User: The target is UPF0102 protein KDI45_02550 from Pseudomonadota, or possibly one domain of it, and the binder is a nanobody, numbered sequentially along its chain.

Target: MTIRWQMNDQDSTSGKARRPQTAGVIAEQLAARFLERHGLTILARNYRCRGGEVDIICREERVLVFVEVRLRRNAGYGGAAASITATKQRRIALAARHYLASQARNAEPECRFDCLLLDALSEAAIEWLRAAFSTA

Starting nanobody: QVQLQESGGGLVQPGGSLRLSCAASGSISGIYAMGWYRQDPGKGRELVALIVGPVFTIYAGSVKGRFTISRDNAKNTVYLEMSSLKPEDTAVYYCNAARQISWDDEEDFWGQGTQVTVSS

Here is the predicted structure of the unmutated complex.
Amino acid sequence: MTIRWQMNDQDSTSGKARRPQTAGVIAEQLAARFLERHGLTILARNYRCRGGEVDIICREERVLVFVEVRLRRNAGYGGAAASITATKQRRIALAARHYLASQARNAEPECRFDCLLLDALSEAAIEWLRAAFSTA
Amino acid sequence: QVQLQESGGGLVQPGGSLRLSCAASGSISGIYAMGWYRQDPGKGRELVALIVGPVFTIYAGSVKGRFTISRDNAKNTVYLEMSSLKPEDTAVYYCNAARQISWDDEEDFWGQGTQVTVSS
Repeated sequence: MTIRWQMNDQDSTSGKARRPQTAGVIAEQLAARFLERHGLTILARNYRCRGGEVDIICREERVLVFVEVRLRRNAGYGGAAASITATKQRRIALAARHYLASQARNAEPECRFDCLLLDALSEAAIEWLRAAFSTA
Repeated sequence: QVQLQESGGGLVQPGGSLRLSCAASGSISGIYAMGWYRQDPGKGRELVALIVGPVFTIYAGSVKGRFTISRDNAKNTVYLEMSSLKPEDTAVYYCNAARQISWDDEEDFWGQGTQVTVSS
């Protein structure tokens, strides 16, 4: 039997064995805490729709911020760790569009797309790339 | 098969304007997003502007306020109006179009590219 570890969700006390957390889950938790410490409010995590996904949706003052979290395991390998593929950019954009459509219709908030790059599973290892993209 | 035909590139002076066009033809049903990417020699392609559906637009920070993407759905054509051009905007500009295959999968198509050179 394979015992798996997952996010430390403490809402339920019915758990018997803790599932292991993946490196990606830990990176996202660190990213969320980092954003909160910098004054941003987390609105959603792992938001998905048909064709779209974004790791964290948060707000800085009046700006909606859509955040991609990337763990740079091979940053010196291949040189592509800092760039986000066209496919990923479209998936984030589609998720943003879907999220905005699900909100109050009388608001057109300013939107921003950020990336948090982690060289290690530590908040100290986070590089915050602000405003890589934005809506008009 | 989708074919993308770019046009409108060229040489302009700093502060000048250009309009890029990209017409999509072939089996274009299901294309949900079109956009412009640019590439310097020896570097990867970077997003310039993306339009998702008929009106949802996204711009790279370096071009916001200077570039405008728009789409003519009747002609399956996307445009990039470029103004206040700077030398750092010099690049090959590529049109991209994407169609969803499934929840987690899509296919995309690229044009051949058009050169934009901003120089005095």

What does the site look like?

Expert: It combines a helical surface from Ala86 to Leu100, a patch from Arg48 to Gly51, the strand residue Phe113, and the chain's end around Phe133 and Ser134. All structures and binding verdicts here come from computation, not experiment. Each variant is compared with the incumbent, the best design so far.

User: In the binder's CDR3, Glu106 and Asp108 both form salt bridges with target Arg90, and Glu106 touches Thr87. With threonine in place of Glu106 and proline in place of Asp108, should we expect improvement?

Expert: No, expect a steep decline. No reliable complex emerges. Arg90 loses two negatively charged partners, a likely cause, though proline may also distort the loop.

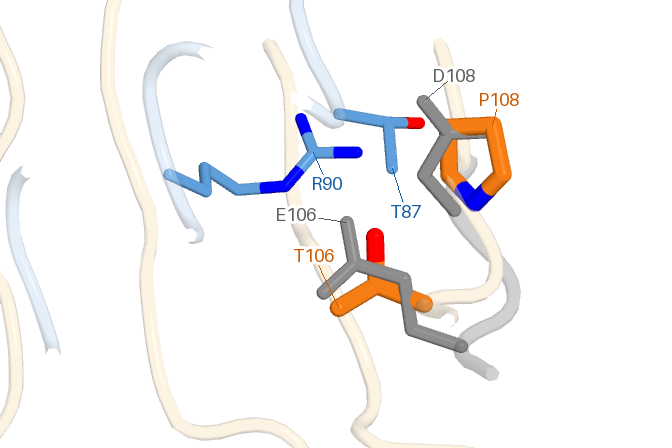
Overlay of threonine in place of Glu106 and proline in place of Asp108 by target Thr87 and Arg90, with old side chains gray, new ones orange and target residues blue. Each close-up shows one of several predicted models, with close polar atoms joined by dashes; the description keeps to bonds found in a majority of the models.

User: In CDR2, Phe56 rests against target Ala96, Arg97, Leu100 and Thr135, while Thr57 grazes Ser134 through Ala136. Does methionine in place of Phe56, with lysine in place of Thr57, reduce predicted binding?

Expert: Yes, sharply, and the placement becomes uncertain. Flexible methionine may replace a flat ring poorly, or lysine's charge may be unwelcome on this arginine-rich surface.

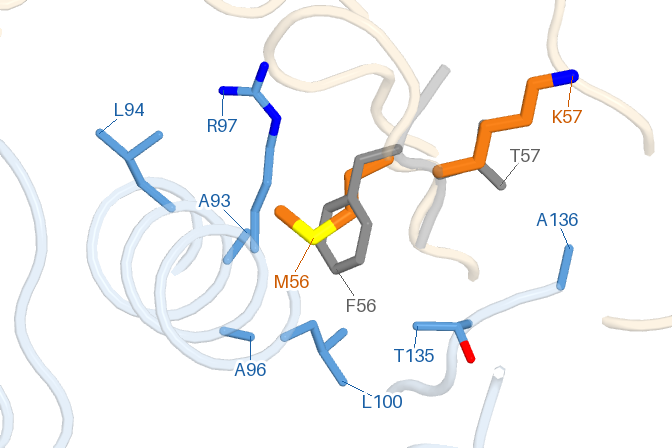
Overlay of methionine in place of Phe56 and lysine in place of Thr57, near target Arg97, Leu100 and Thr135.

User: Also in CDR2, Val52 contacts target Leu94 and Arg97, and Tyr59 touches Ala136 and shares a backbone hydrogen bond with Ser134. Is the variant with phenylalanine in place of Val52 and glutamine in place of Tyr59 predicted to be stronger?

Expert: No, weaker. Phe52 adds target Arg90 and Ala93, and Gln59 preserves tyrosine's contacts. However, binder Lys64 and Gln100 lose hydrogen bonds to the target backbone, and Asp108 stops packing against Arg90. The larger ring may nudge the whole binder out of position.

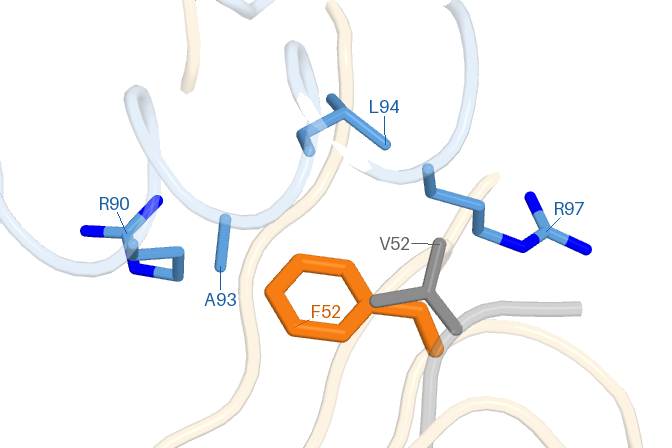
Phenylalanine in place of Val52, with target Arg90, Ala93, Leu94 and Arg97.

User: Tyr32 in CDR1 touches target Leu94. Trp103 in CDR3 lies against Cys49 and Arg50, with a backbone hydrogen bond to Gly51. Tighter or looser with threonine in place of Tyr32 and leucine in place of Trp103?

Expert: Much looser, by prediction, with no dependable binding arrangement. Two broad aromatic surfaces shrink at once, probably costing packing at either or both spots.

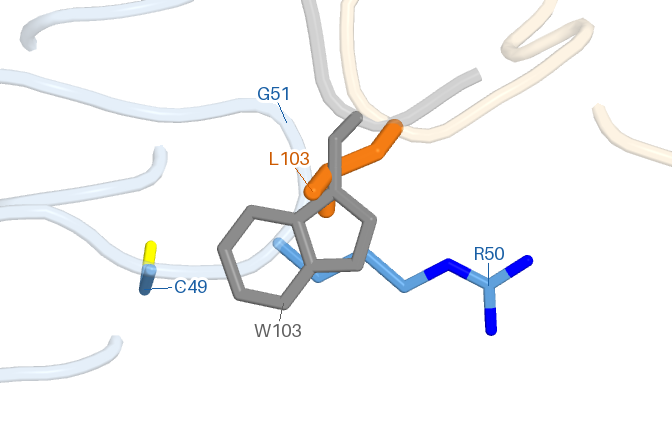
Leucine in place of Trp103, beside target Cys49, Arg50 and Gly51.

User: If we introduce aspartate in place of Val52, by target Leu94 and Arg97, and valine in place of Trp103, by Cys49 and Arg50, should we expect improvement?

Expert: No, expect a large decline and no convincing complex. Aspartate could in principle pair with Arg97, but burying its charge against Leu94 is probably costly. Valine also offers far less surface than tryptophan.

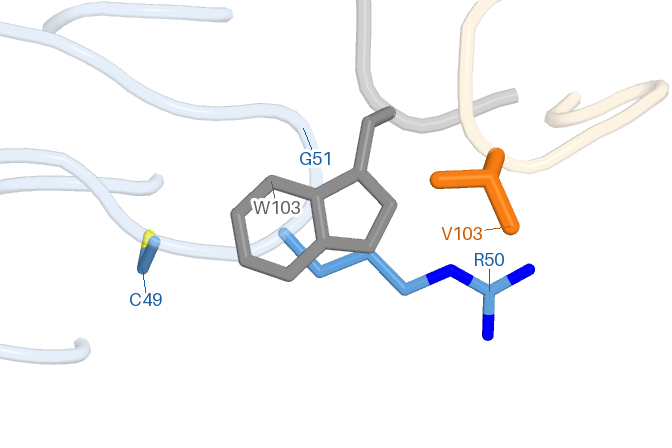
Overlay of valine in place of Trp103, near target Cys49, Arg50 and Gly51.

User: CDR3's Asp105 has no consistent target contact, while Asp108 packs against and pairs with Arg90. Does serine in place of Asp105, with glutamate in place of Asp108, reduce predicted binding?

Expert: No, it increases it, and this variant becomes the incumbent. Ser105 still has no regular partner, and Glu108 keeps both interactions with Arg90. The contacts don't explain the gain. Glutamate's longer reach might suit the salt bridge, or losing one charge might relax an acidic loop.

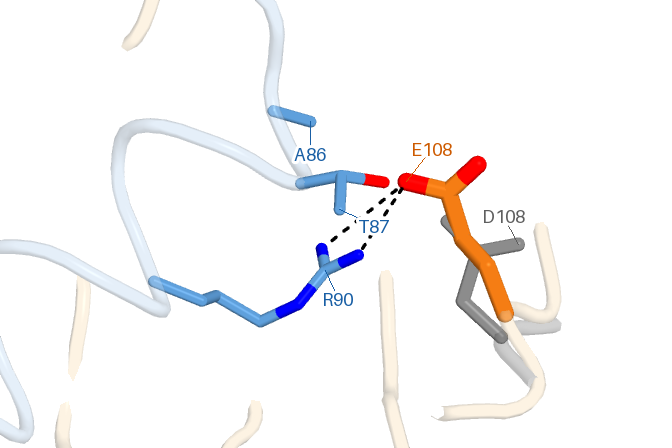
Glutamate in place of Asp108, with target Ala86, Thr87 and Arg90.

User: Is a variant with isoleucine in place of Tyr32, next to target Leu94, and leucine in place of Glu108, Arg90's partner, predicted to beat the new incumbent?

Expert: No, it comes out far weaker and cannot be placed reliably. Leucine cannot form the salt bridge, and isoleucine, though hydrophobic, may not cover what tyrosine's ring does.

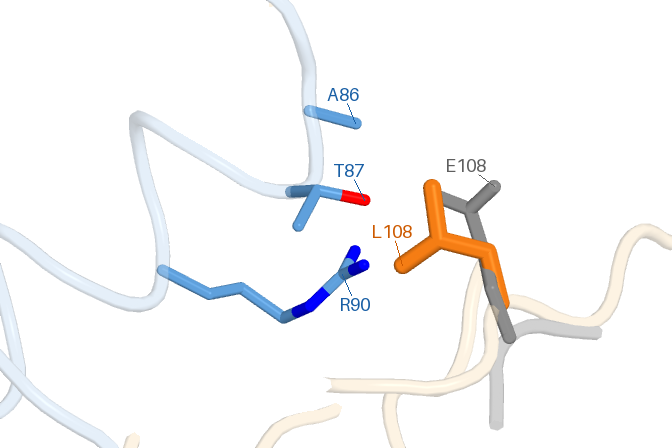
Overlay of leucine in place of Glu108, near target Ala86, Thr87 and Arg90.

User: Phe56 now touches target Ala93 as well as Ala96, Arg97, Leu100 and Thr135, and Tyr59 still meets Ser134 and Ala136. Tighter or looser with tryptophan in place of Phe56 and methionine in place of Tyr59?

Expert: The prediction is much looser, without a settled position. Tryptophan may be too bulky for this niche. Methionine could retain the backbone bond, but its side chain may contribute to the loss.

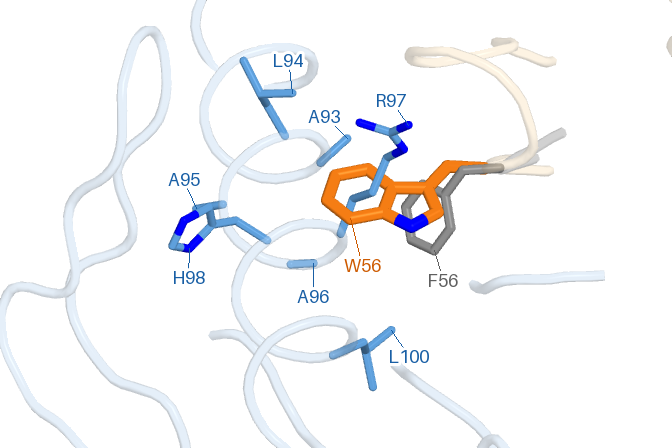
Overlay of tryptophan in place of Phe56, along target Ala93 through His98 and Leu100.

User: Suppose we combine methionine in place of Phe56, by target Arg97 and Leu100, with leucine in place of Glu108, by Arg90. Should we expect improvement?

Expert: No, expect a decline. The binder docks differently, with Met56 against target Ile26 and Leu30, and Leu108 against Gln21. Without the ring and the charge, the original site presumably loses its hold, and the new contacts don't compensate.

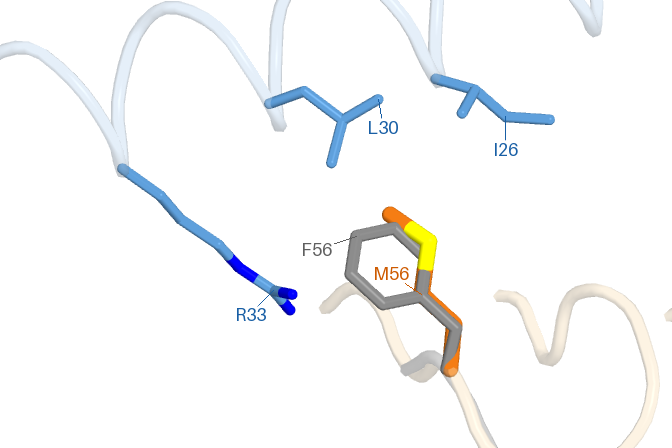
Overlay of methionine in place of Phe56, with target Ile26, Leu30 and Arg33.

User: Does glutamate in place of Tyr32, beside target Leu94, with glutamine in place of Phe56, beside Ala96 and Leu100, reduce predicted binding?

Expert: Yes, greatly, leaving no trustworthy complex. Both mutations present polar groups to largely hydrophobic parts of the helix, which probably cannot repay the cost of shedding their water.

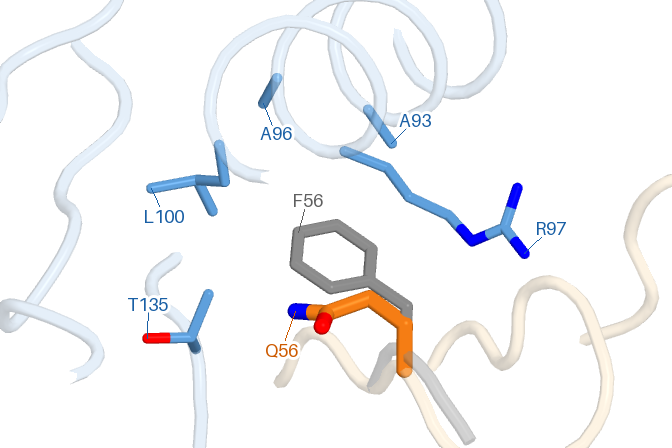
Overlay of glutamine in place of Phe56, near target Ala96, Arg97 and Leu100.

User: Ala33 in CDR1 sits against target Arg90, and Phe56 against Arg97 and its neighbors. Is the variant with glutamate in place of Ala33 and glutamate in place of Phe56 predicted to be stronger?

Expert: No, far weaker, with its placement in doubt. A nearby arginine apparently doesn't guarantee a useful salt bridge. Position 33 may lack room, and Glu56 would face hydrophobic Ala96 and Leu100 too.

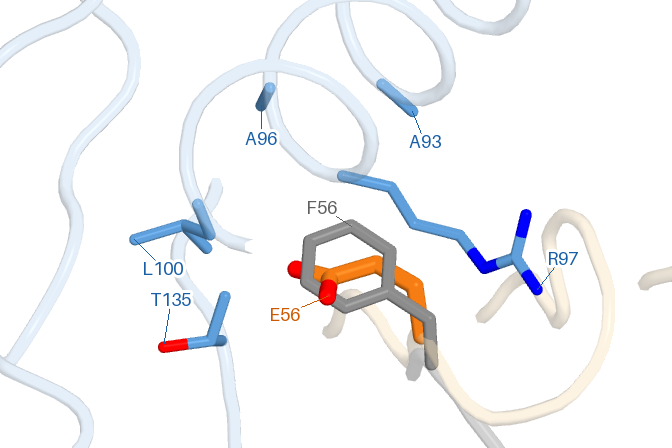
Overlay of glutamate in place of Phe56, near target Ala93, Arg97 and Leu100.

User: CDR2's Pro54 only brushes target Arg97, while Phe56 packs against it and Leu100. Tighter or looser with alanine in place of Pro54 and tyrosine in place of Phe56?

Expert: Much looser in the prediction, and no clear docking position remains. Tyrosine adds just a hydroxyl, which may not fit a snug niche. Equally, proline may be holding the loop in shape.

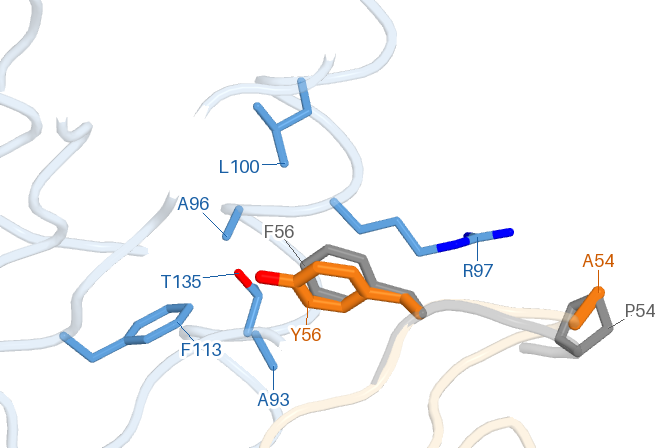
Overlay of alanine in place of Pro54 and tyrosine in place of Phe56, near target Arg97, Leu100 and Phe113.

User: Thr57 skims target Thr135 and Ala136, and its CDR2 neighbor Ile58 contacts Ala93, Phe113 and Phe133. With alanine in place of Thr57 and valine in place of Ile58, should we expect improvement?

Expert: Yes, improvement is expected, making this the incumbent. Ala57 only grazes target Ser134 through Ala136. Val58 keeps both phenylalanines and trades Ala93 for Ser134, while binder Val52 picks up packing against Leu94. Smaller side chains may let CDR2 settle more closely, though neither mutation can be credited alone.

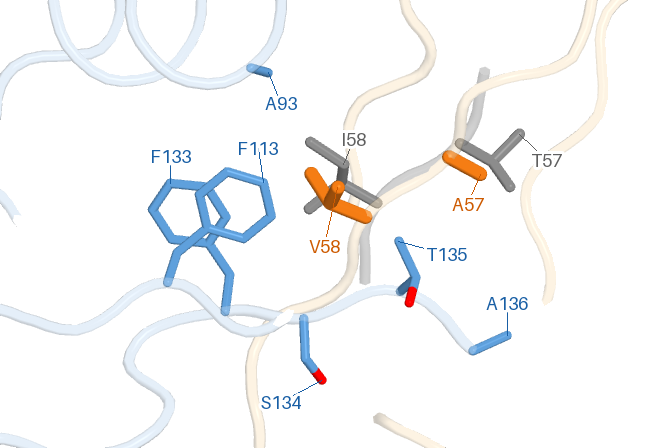
Alanine in place of Thr57 and valine in place of Ile58, with target Phe113, Phe133 and Ser134.

User: Val52 now touches target Ala93, Leu94 and Arg97, and Glu108 still pairs with Arg90. Does threonine in place of Val52, with asparagine in place of Glu108, reduce predicted binding?

Expert: Yes, heavily. The binder shifts to another arrangement, where Thr52 touches target Ile26 and Asn108 hydrogen-bonds to Thr22. Threonine makes a hydrophobic contact more polar and asparagine removes a charge, so both plausibly undermine the original fit.

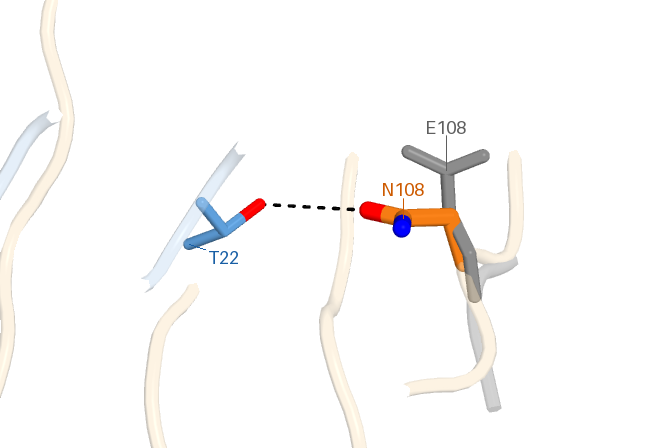
Overlay of asparagine in place of Glu108, with target Thr22.

User: Val58 contacts target Phe113, Phe133 and Ser134, and Gln100 in CDR3 hydrogen-bonds to Arg50's side chain and backbone. Is the variant with isoleucine in place of Val58 and leucine in place of Gln100 predicted to be stronger?

Expert: No, far weaker, and no credible complex forms. Earlier incumbents accommodate Ile58, so suspicion falls more on leucine, whose side chain cannot make those hydrogen bonds.

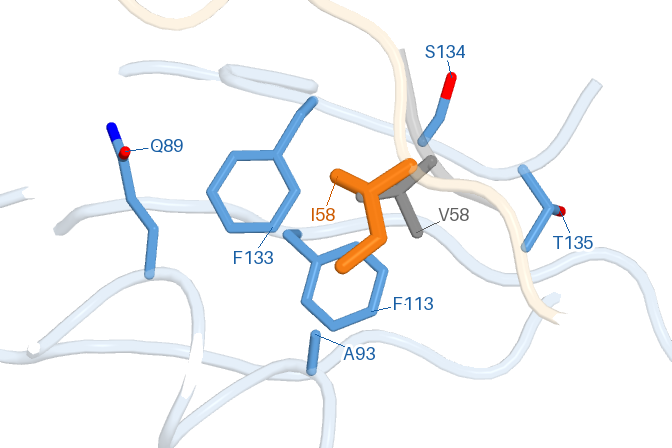
Overlay of isoleucine in place of Val58, near target Ala93, Phe113 and Phe133.

User: Which design is best overall?

Expert: The one carrying Ala57, Val58, Ser105 and Glu108. Its interface is modelled with confidence, and it is predicted to bind far better than the starting nanobody.

Final nanobody: QVQLQESGGGLVQPGGSLRLSCAASGSISGIYAMGWYRQDPGKGRELVALIVGPVFAVYAGSVKGRFTISRDNAKNTVYLEMSSLKPEDTAVYYCNAARQISWDSEEEFWGQGTQVTVSS

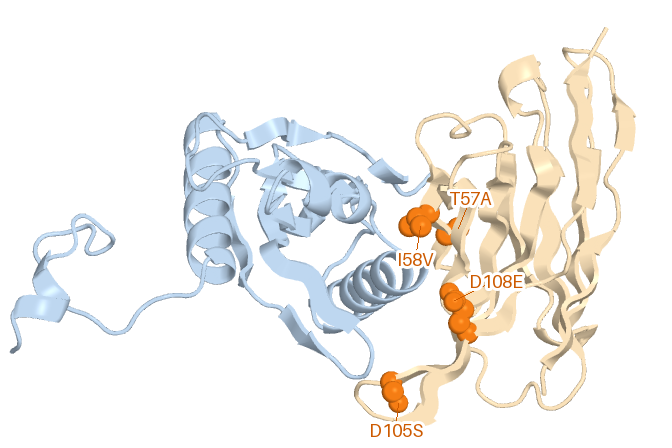
The final complex, with the target pale blue, the binder pale orange and side chains that differ from the start as orange spheres.

User: What does this target want from a binder?

Expert: The predictions favor acidic partners for target Arg90, supplied by binder Glu106 and Glu108, alongside Asn96's hydrogen bond and a small Ala33. Along the helix, they favor fitted hydrophobic packing from binder Tyr32, Val52 and Phe56. Compact Ala57 and Val58 suit the region around target Phe133, where binder Tyr59 bonds to Ser134's backbone. Around target Arg48 to Gly51, the favored design keeps aromatic Trp103, hydrogen-bonding Gln100 and acidic Asp104. Framework residues Tyr37, Leu47, Lys64 and Trp110 add contacts.

The predictions argue against neutralizing binder position 108, enlarging or polarizing position 52, shrinking the rings at 32 and 103, or replacing Phe56, even with another aromatic. Because every variant carries two mutations, these preferences for individual positions remain inferences.